# Fitting a helical minibinder to a phosphodiesterase

Our target is a glycerophosphoryl diester phosphodiesterase from Paenibacillaceae: MRNPCVAHRGWSSLAPENTLSALRLAAEAPDIGWAEIDVQLAGDGTPVLLHDRTLRRTTTGGRREAADLTAEQLGRLDAGSWFSAAYRGEPVPTLAEALREFGGRLRFNIELKRHGGADGLEERVLAAVRDAGMEQRCVLTSFSRGSLLRLRELGGAVPTGLIADSWNGRLPEELRELGCGLLSIDYRALNRERLRRLREAGLRVMAWTIDDYRLIRQHALMDDRLMICTNDPACWREAMRSLPQPHRTWD

Our starting binder has 65 residues: MSESDRILEALLDRWSELAHEIKRVLKEQAASSSSEESEALARELERLLREFREVAKEYERRQEQ

Predicted structure:
């Protein structure tokens, strides 16, 4: 299957982002092999799934930050009602819970979100991945070069990726210097030439976040190995089905 | 295309249809100003999500054969 789908924060157009419910929808779909999730540390050092610096947008936690609460306290918040009453009571999950429940079905792009109070984020995420036996089914990604270098210092057993919001011509070399095999980049920064350069450098690429049918189709036609990170996997499926199938030449 | 391939494609079509219906219900719920209507839409959403899971199970069953 061309252009693998990465469910952004889970199937986030159908369920609240960064929850077990959103991951479950992605895991149940046979053509979705990846999810992207955002990880921060709770105040007790437990990795939890959360995108924003504060709890306000996606939970009942207000202006507090993940580091202000333990994982148990975070799990008692409502992370679903902001999205729909059907998800009332959906907890903020831990990374360990997501990996345990869905690691047999999904591969994960795990974004490490550094904020104040994030000492030990890399170590704790790596430990959770190792404890789940998921070293070969995850890619650890970050905007922070410091985080990527620390992950390499910690043994480099789990593949890593750099997240970038724009193109610069040194990206292939920068990824090599960081020891990263994946570039996760804003789709607007890509064209056929840039994808060719990344492919020649041996790098995998994930474009984020593409929710528009025409844009998904356009990017898929640039490179059939480009990973498509989307909030709307159904849209990705429709775009893939609209493309010329790899024609079998054995007949 | 084999008959098996046609059945699997029909299941994927049903999945896409359910995803569209779930998105429609979510949008309608977000626009609702009535808690009574919002609860009714939540129940419809729960039913659609159950059907989504049932389609997923049928797809897996056929893949195993």
């Amino acid at each position: 299957m061309r252009n693998p789908c990465v469910a952004h924060r889970g199937w986030s157009s159908l369920a609240p982002e960064n929850t077990l419910s959103a991951l479950r929808l992605a895991a149940e779909a046979p053509d979705i092999g990846w999810a992207e999730i955002d990880v921060q540390l709770a105040g007790d050092g437990t990795p939890v799934l959360l995108h924003d610096r504060t709890l306000r947008r996606t939970t009942t936690g207000g202006r507090r930050e993940a580091a202000d609460l333990t994982a148990e306290q975070l799990g008692r918040l409502d992370a679903g009602s902001w999205f729909s009453a059907a998800y009332r009571g959906e907890p903020v999950p831990t990374l360990a819970e997501a990996l345990r429940e869905f690691g047999g079905r999904l591969r994960f792009n795990i974004e490490l979100k550094r904020h104040g109070g994030a000492d030990g984020l890399e170590e704790r995420v790596l430990a959770a991945v190792r404890d789940a036996g998921m070293e070969q089914r995850c890619v650890l990604t970050s905007f922070s070069r410091g985080s990527l270098l620390r992950l390499r210092e910690l043994g480099g057993a789990v593949p890593t990726g750099l997240i970038a919001d724009s193109w610069n011509g040194r990206l292939p070399e920068e990824l090599r210097e960081l020891g990263c095999g994946l570039l996760s980049i804003d789709y607007r920064a890509l064209n056929r030439e840039r994808l060719r350069r990344l492919r020649e450098a041996g790098l995998r690429v994930m474009a984020w976040t593409i929710d528009d049918y025409r844009l998904i189709r356009q990017h898929a036609l640039m490179d059939d190995r480009l990973m498509i990170c989307t909030n709307d996997p159904a849209c990705w499926r429709e775009a893939m089905r609209s493309l010329p199938q790899p024609h079998r030449t054995w007949d | 295309m084999s008959e098996s391939d046609r059945i699997l494609e029909a299941l994927l079509d049903r999945w896409s249809e359910l995803a569209h219906e779930i998105k429609r219900v979510l949008k309608e719920q977000a626009a609702s100003s009535s808690s009574e209507e919002s609860e009714a839409l939540a129940r419809e959403l729960e039913r659609l999500l159950r059907e989504f899971r049932e389609v997923a199970k049928e797809y897996e069953r056929r893949q195993e054969q």

Let's look at the site. Two binder helices lie across a nonpolar patch formed by the target's W11, L14, L25 and F83. Around it sit the target's P30, its S84–R88 loop, and the charged E28, D232, R237, E238 and R241.

Every structure and outcome we discuss comes from a predictive model, with nothing measured. We compare each variant with the incumbent, the best design so far. Mutations always refer to the binder.

## K23R and R53N

We begin with two salt bridges: K23, on helix 1, pairs with target D232, and R53, on helix 2, with target E28. They become arginine and asparagine.

The predicted effect is neutral, so the starting design stays. Arginine keeps the D232 bridge and asparagine hydrogen-bonds to E28, probably making both adequate substitutes.

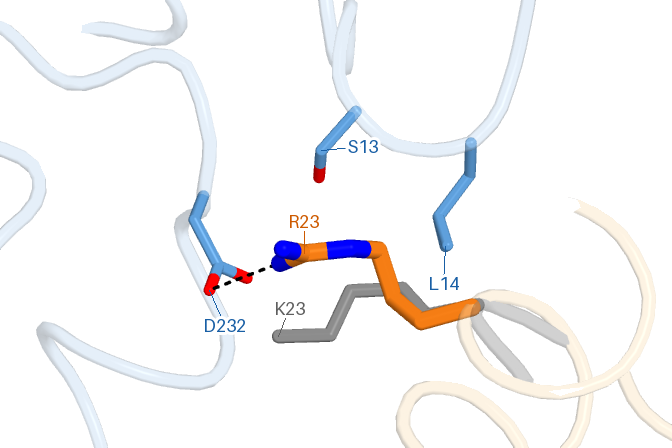
K23R beside target S13, L14 and D232, with the old side chain gray, the new orange and target residues blue. Only one of the repeated predictions is pictured each time, with dashes for its possible hydrogen bonds; the discussion ignores those that don't recur across predictions.

## D5E and E46R

D5, on helix 1, has no stable partner, while E46, on helix 2, grazes target A86.

Here the predicted effect is positive, giving us a new incumbent. R46 rests against A86, and binder L12 and W15 gain contacts with target R241 and R237, although some packing on target L14 goes. Arginine may improve the fit, but we cannot separate the two mutations.

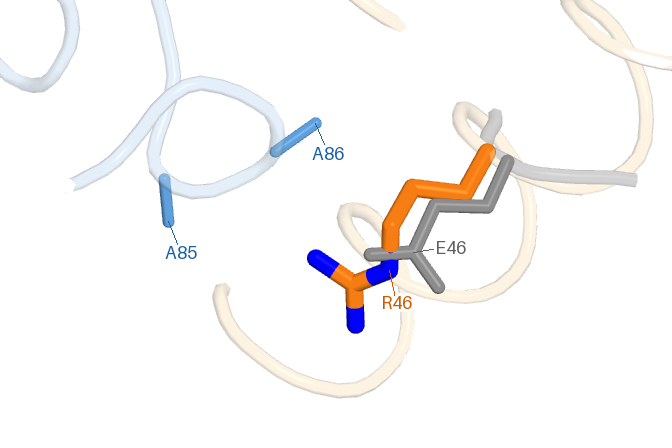
E46R with target A85 and A86.

## K23Y and A56K

Now tyrosine replaces the lysine bridging to target D232, and lysine replaces a helix 2 alanine that brushes target E28.

The predicted effect is strongly negative. Y23 only skims target S13 and L14, while K56 lies against E28. Since arginine was tolerated at 23, the lost salt bridge is a plausible cause, though K56 may contribute.

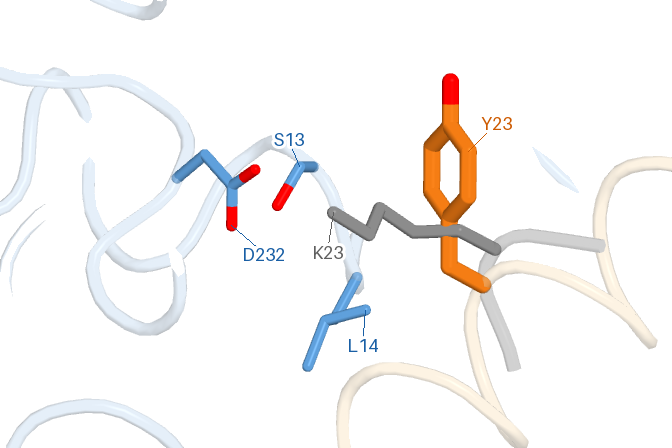
K23Y with target S13, L14 and D232.

## D13L and E39W

Both acids form salt bridges, D13 on helix 1 with target R241 and E39 on helix 2 with target R88.

Making them hydrophobic has a negative predicted effect. L13 still touches R241, but W39 finds no lasting partner. Giving up both charge pairs together may be the cost.

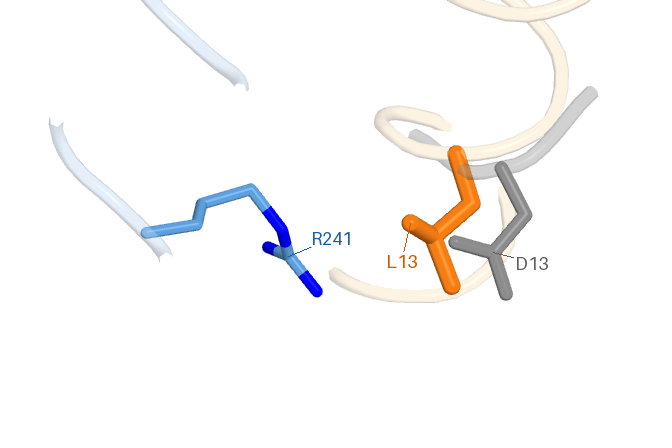
D13L with target R241.

## E39G and R53L

E39 pairs with target R88. R53 bridges to target E28 and touches L25, close to the target's like-charged R24.

The predicted effect comes out negative. Glycine loses the bridge, and leucine merely leans on E28. Lost charge pairing could explain this, as could glycine's tendency to loosen a helix.

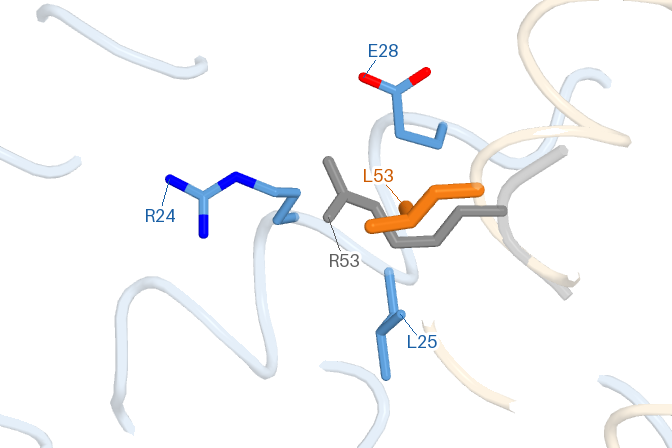
R53L with target R24, L25 and E28.

## H20R and R46E

H20, on helix 1, hydrogen-bonds to target E238. R46, which rests on target A86, returns to glutamate.

We get a negative predicted effect, even though R20 forms a salt bridge with E238. E46 hardly reaches A86, and the contacts that arrived with D5E and E46R disappear. That suggests the reversal matters, without clearing H20R.

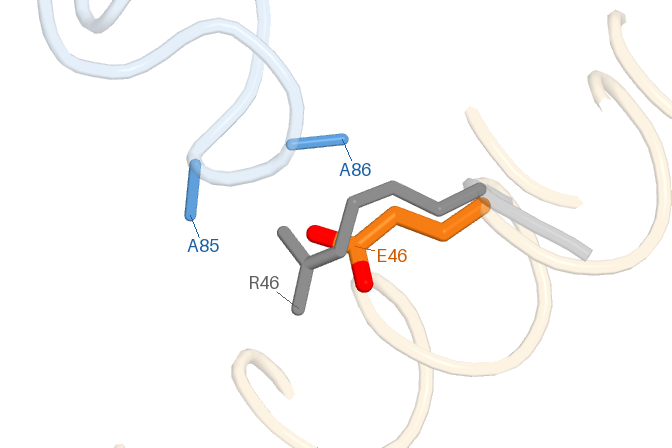
R46E with target A85 and A86.

## W15Q and Q29E

On helix 1, W15 lies against target A29, P30 and R237, while binder Q29 hydrogen-bonds to target S84.

The predicted effect is positive, and this variant becomes the incumbent. Q15 hydrogen-bonds to target R237 and the backbone of E28. Binder E29 keeps S84 and adds a bond to the target's A85 backbone. Both spots seem to suit well-placed polar groups, though either mutation could carry the gain.

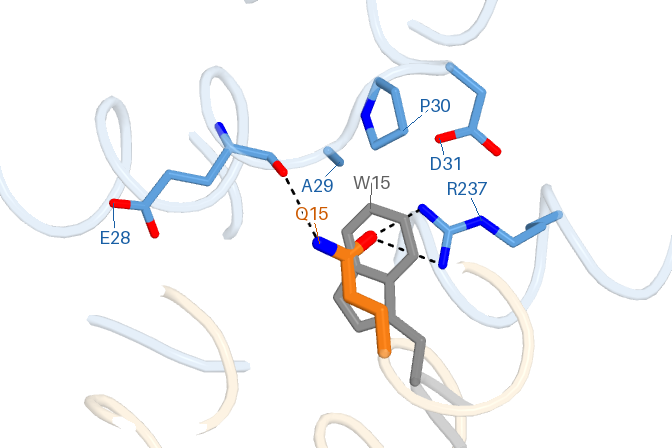
W15Q with target E28, A29, P30, D31 and R237.

## L26F and A42L

L26, on helix 1, touches target L14 and F83, and A42, on helix 2, sits against target A85 and A86. What happens when both grow?

The predicted effect is strongly negative. F26 additionally reaches target S84 and Y87, and L42 keeps its partners, but binder E29 loses its hold on the loop. The extra bulk probably displaces those hydrogen bonds.

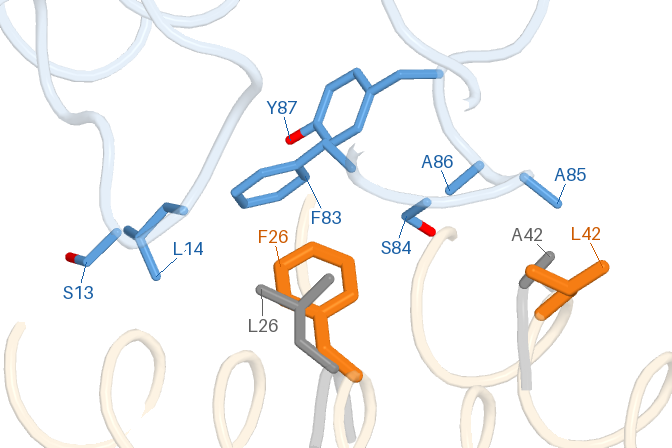
L26F and A42L with target S13, L14 and F83 through Y87.

## L12Q and E29G

L12, on helix 1, nestles against target P30 and R237, while E29 bonds to target S84 and A85.

This pair has a negative predicted effect. Q12 gains a hydrogen bond to target R241 but leaves P30, and glycine makes no stable contact. Binder Q15 also loses its bond to R237, so the helix is probably less well anchored in both places.

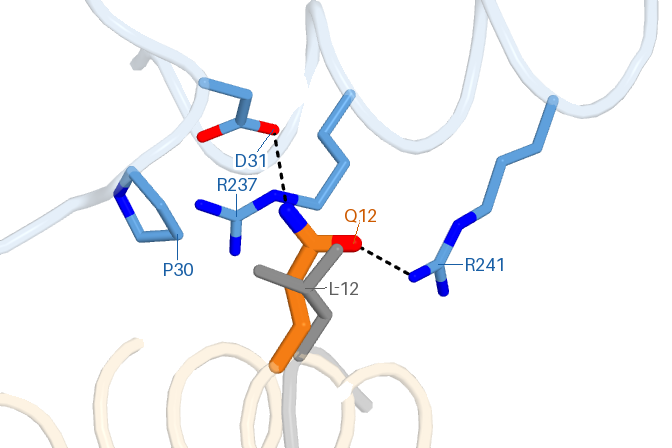
L12Q with target P30, D31, R237 and R241.

## D13A and E29L

Next, alanine replaces the aspartate paired with target R241, and leucine replaces the glutamate bonded to target S84 and A85.

The predicted effect is neutral, and the incumbent stays. Those polar interactions vanish, while binder L12 and A19 pick up target D31 and W11. Perhaps this compensates; in any case, E29's hydrogen bonds appear dispensable here.

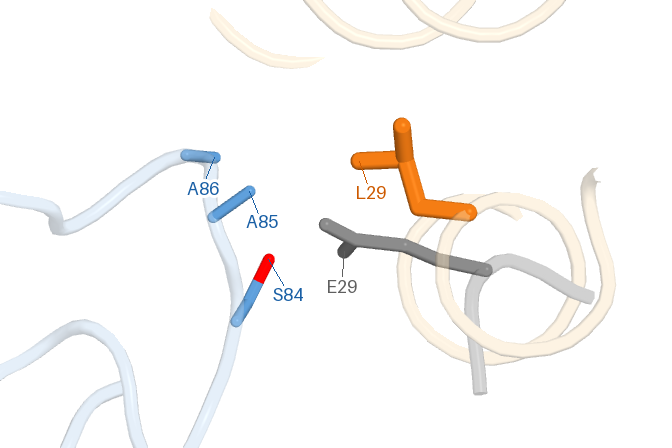
E29L with target S84, A85 and A86.

## L49E and R53Y

On helix 2, L49 contacts target L25 and Y87, and R53 bridges to target E28.

For this variant the predicted effect is negative. E49 hydrogen-bonds to Y87 but gives up the nonpolar packing, and Y53 touches E28 without a charge pair. A carboxylate likely suits this greasy patch poorly, though tyrosine may share the blame.

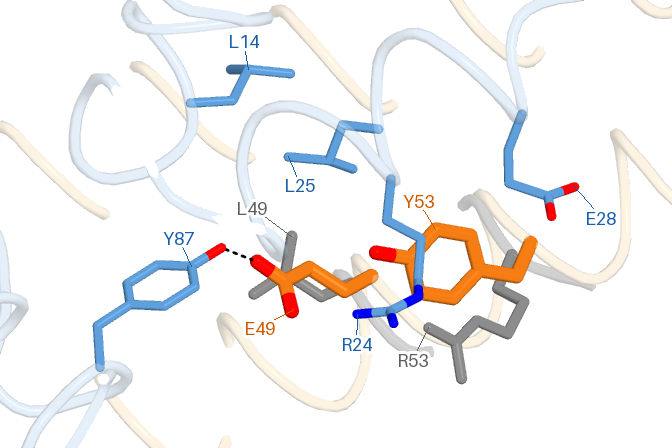
L49E and R53Y with target L14, R24, L25, E28 and Y87.

## D13Y and R46V

D13 pairs with target R241, and R46 lies on target A86.

The predicted effect is negligible. Tyrosine only grazes R241, while valine preserves the A86 contact. Position 46 may therefore depend more on packing than on positive charge.

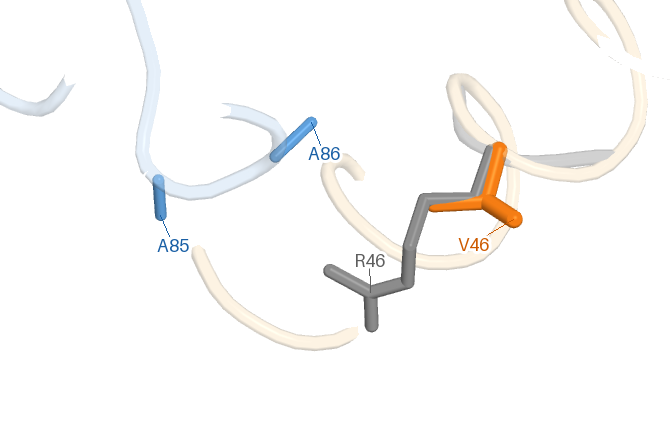
R46V with target A85 and A86.

## E29P and Y59E

E29 bonds to target S84 and A85, while Y59, on helix 2, covers target P30.

Here we see a strongly negative predicted effect. P29 has no steady partner, and E59 still touches P30. Because leucine was tolerated at 29, lost hydrogen bonds seem an insufficient explanation. Proline may distort the helix, or glutamate may replace the aromatic ring poorly.

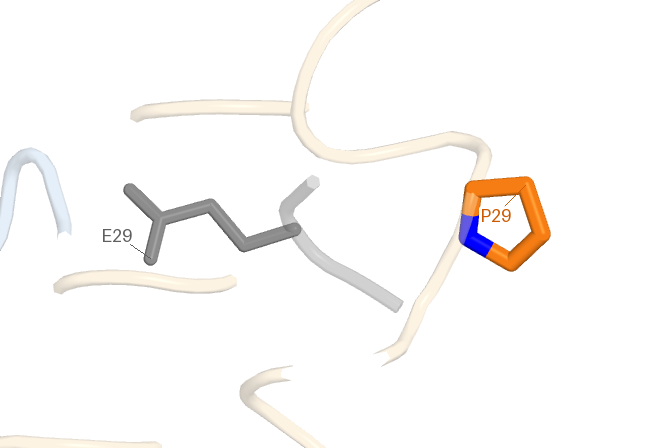
E29P, with the old binder overlaid on the new pose.

## F52N and R53N

F52, on helix 2, sits against target W11, L25 and E28, and its neighbor R53 pairs with E28. Both become asparagine.

The predicted effect is neutral. Both asparagines hydrogen-bond to E28, and binder A19 meets W11. The contacts don't really explain why losing the ring is tolerated.

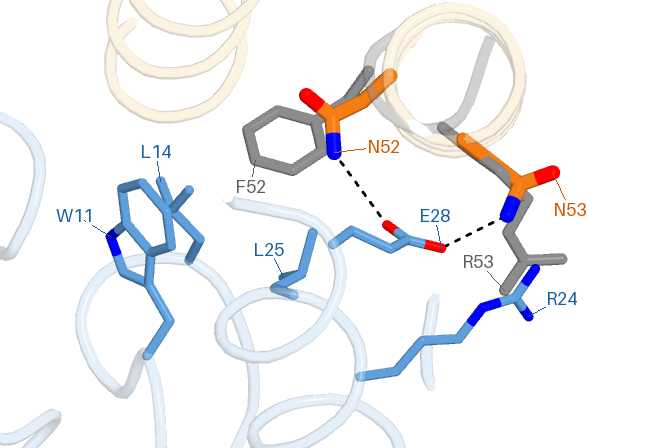
F52N and R53N with target W11, L14, R24, L25 and E28.

## E39T and R53H

We return to the residues bridging to target R88 and E28, now trying threonine and histidine.

Neutral is again the predicted effect. T39 has no lasting contact, while H53 hydrogen-bonds to E28 and touches target R24. Neither bridge looks essential, so the earlier glycine and leucine result may reflect helix flexibility or the lack of a polar group at 53.

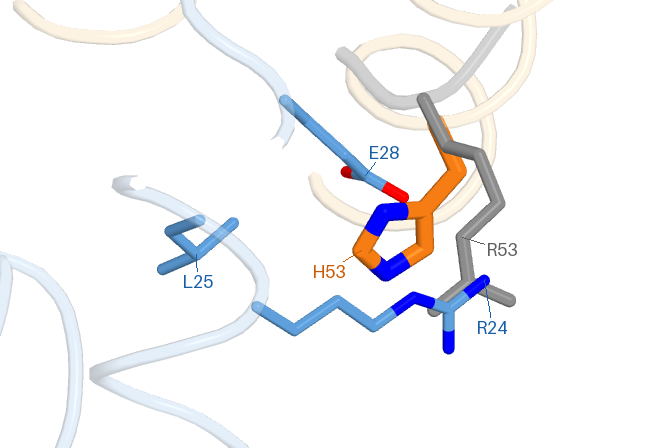
R53H with target R24, L25 and E28.

## E9L and R53K

E9, on helix 1, forms a salt bridge with target R241, as R53 does with target E28.

With a neutral predicted effect, the incumbent holds. Leucine and lysine touch the same partners without bridging, suggesting that these charge pairs contribute little.

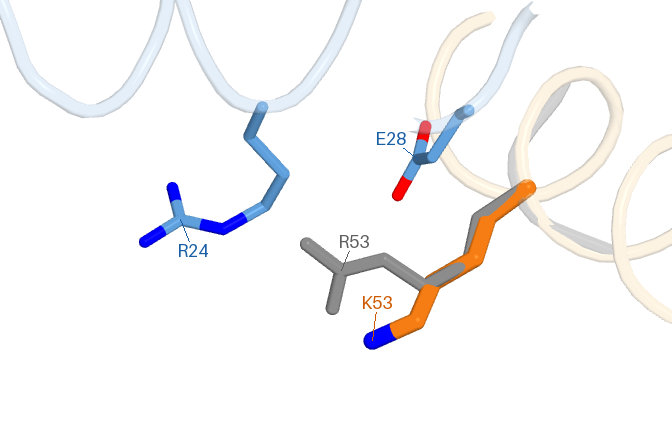
R53K with target R24 and E28.

## D5E, W15Q, Q29E and E46R together

These mutations carry forward into our best design, whose predicted effect relative to the start is strongly positive, with a confidently modelled interface.

Here is its sequence: MSESERILEALLDRQSELAHEIKRVLKEEAASSSSEESEALARELRRLLREFREVAKEYERRQEQ

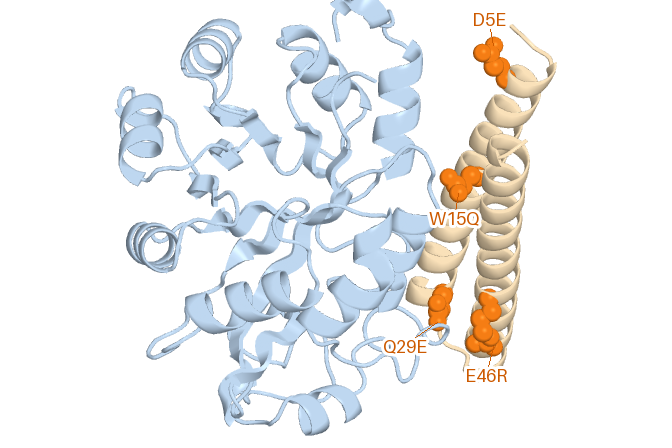
The final complex, with the target pale blue, the binder pale orange and mutated side chains as orange spheres.

So what does this target want? The predictions favor nonpolar packing from binder L12 on target P30, L26 on target L14 and F83, and L49 on target L25 and Y87. They favor a positive charge at 23 facing target D232, and a side chain at 46 that packs against target A86. Glutamine at 15 with glutamate at 29 supplies hydrogen bonds, and a polar side chain at 53 suits target E28. Binder positions 9, 13, 39 and 52 each tolerate some change.

The predictions argue against enlarging 26 and 42 together, tyrosine at 23, acids at 46 or 49, and glycine or proline within the helices. Because the mutations came in pairs, each single-position preference remains an inference.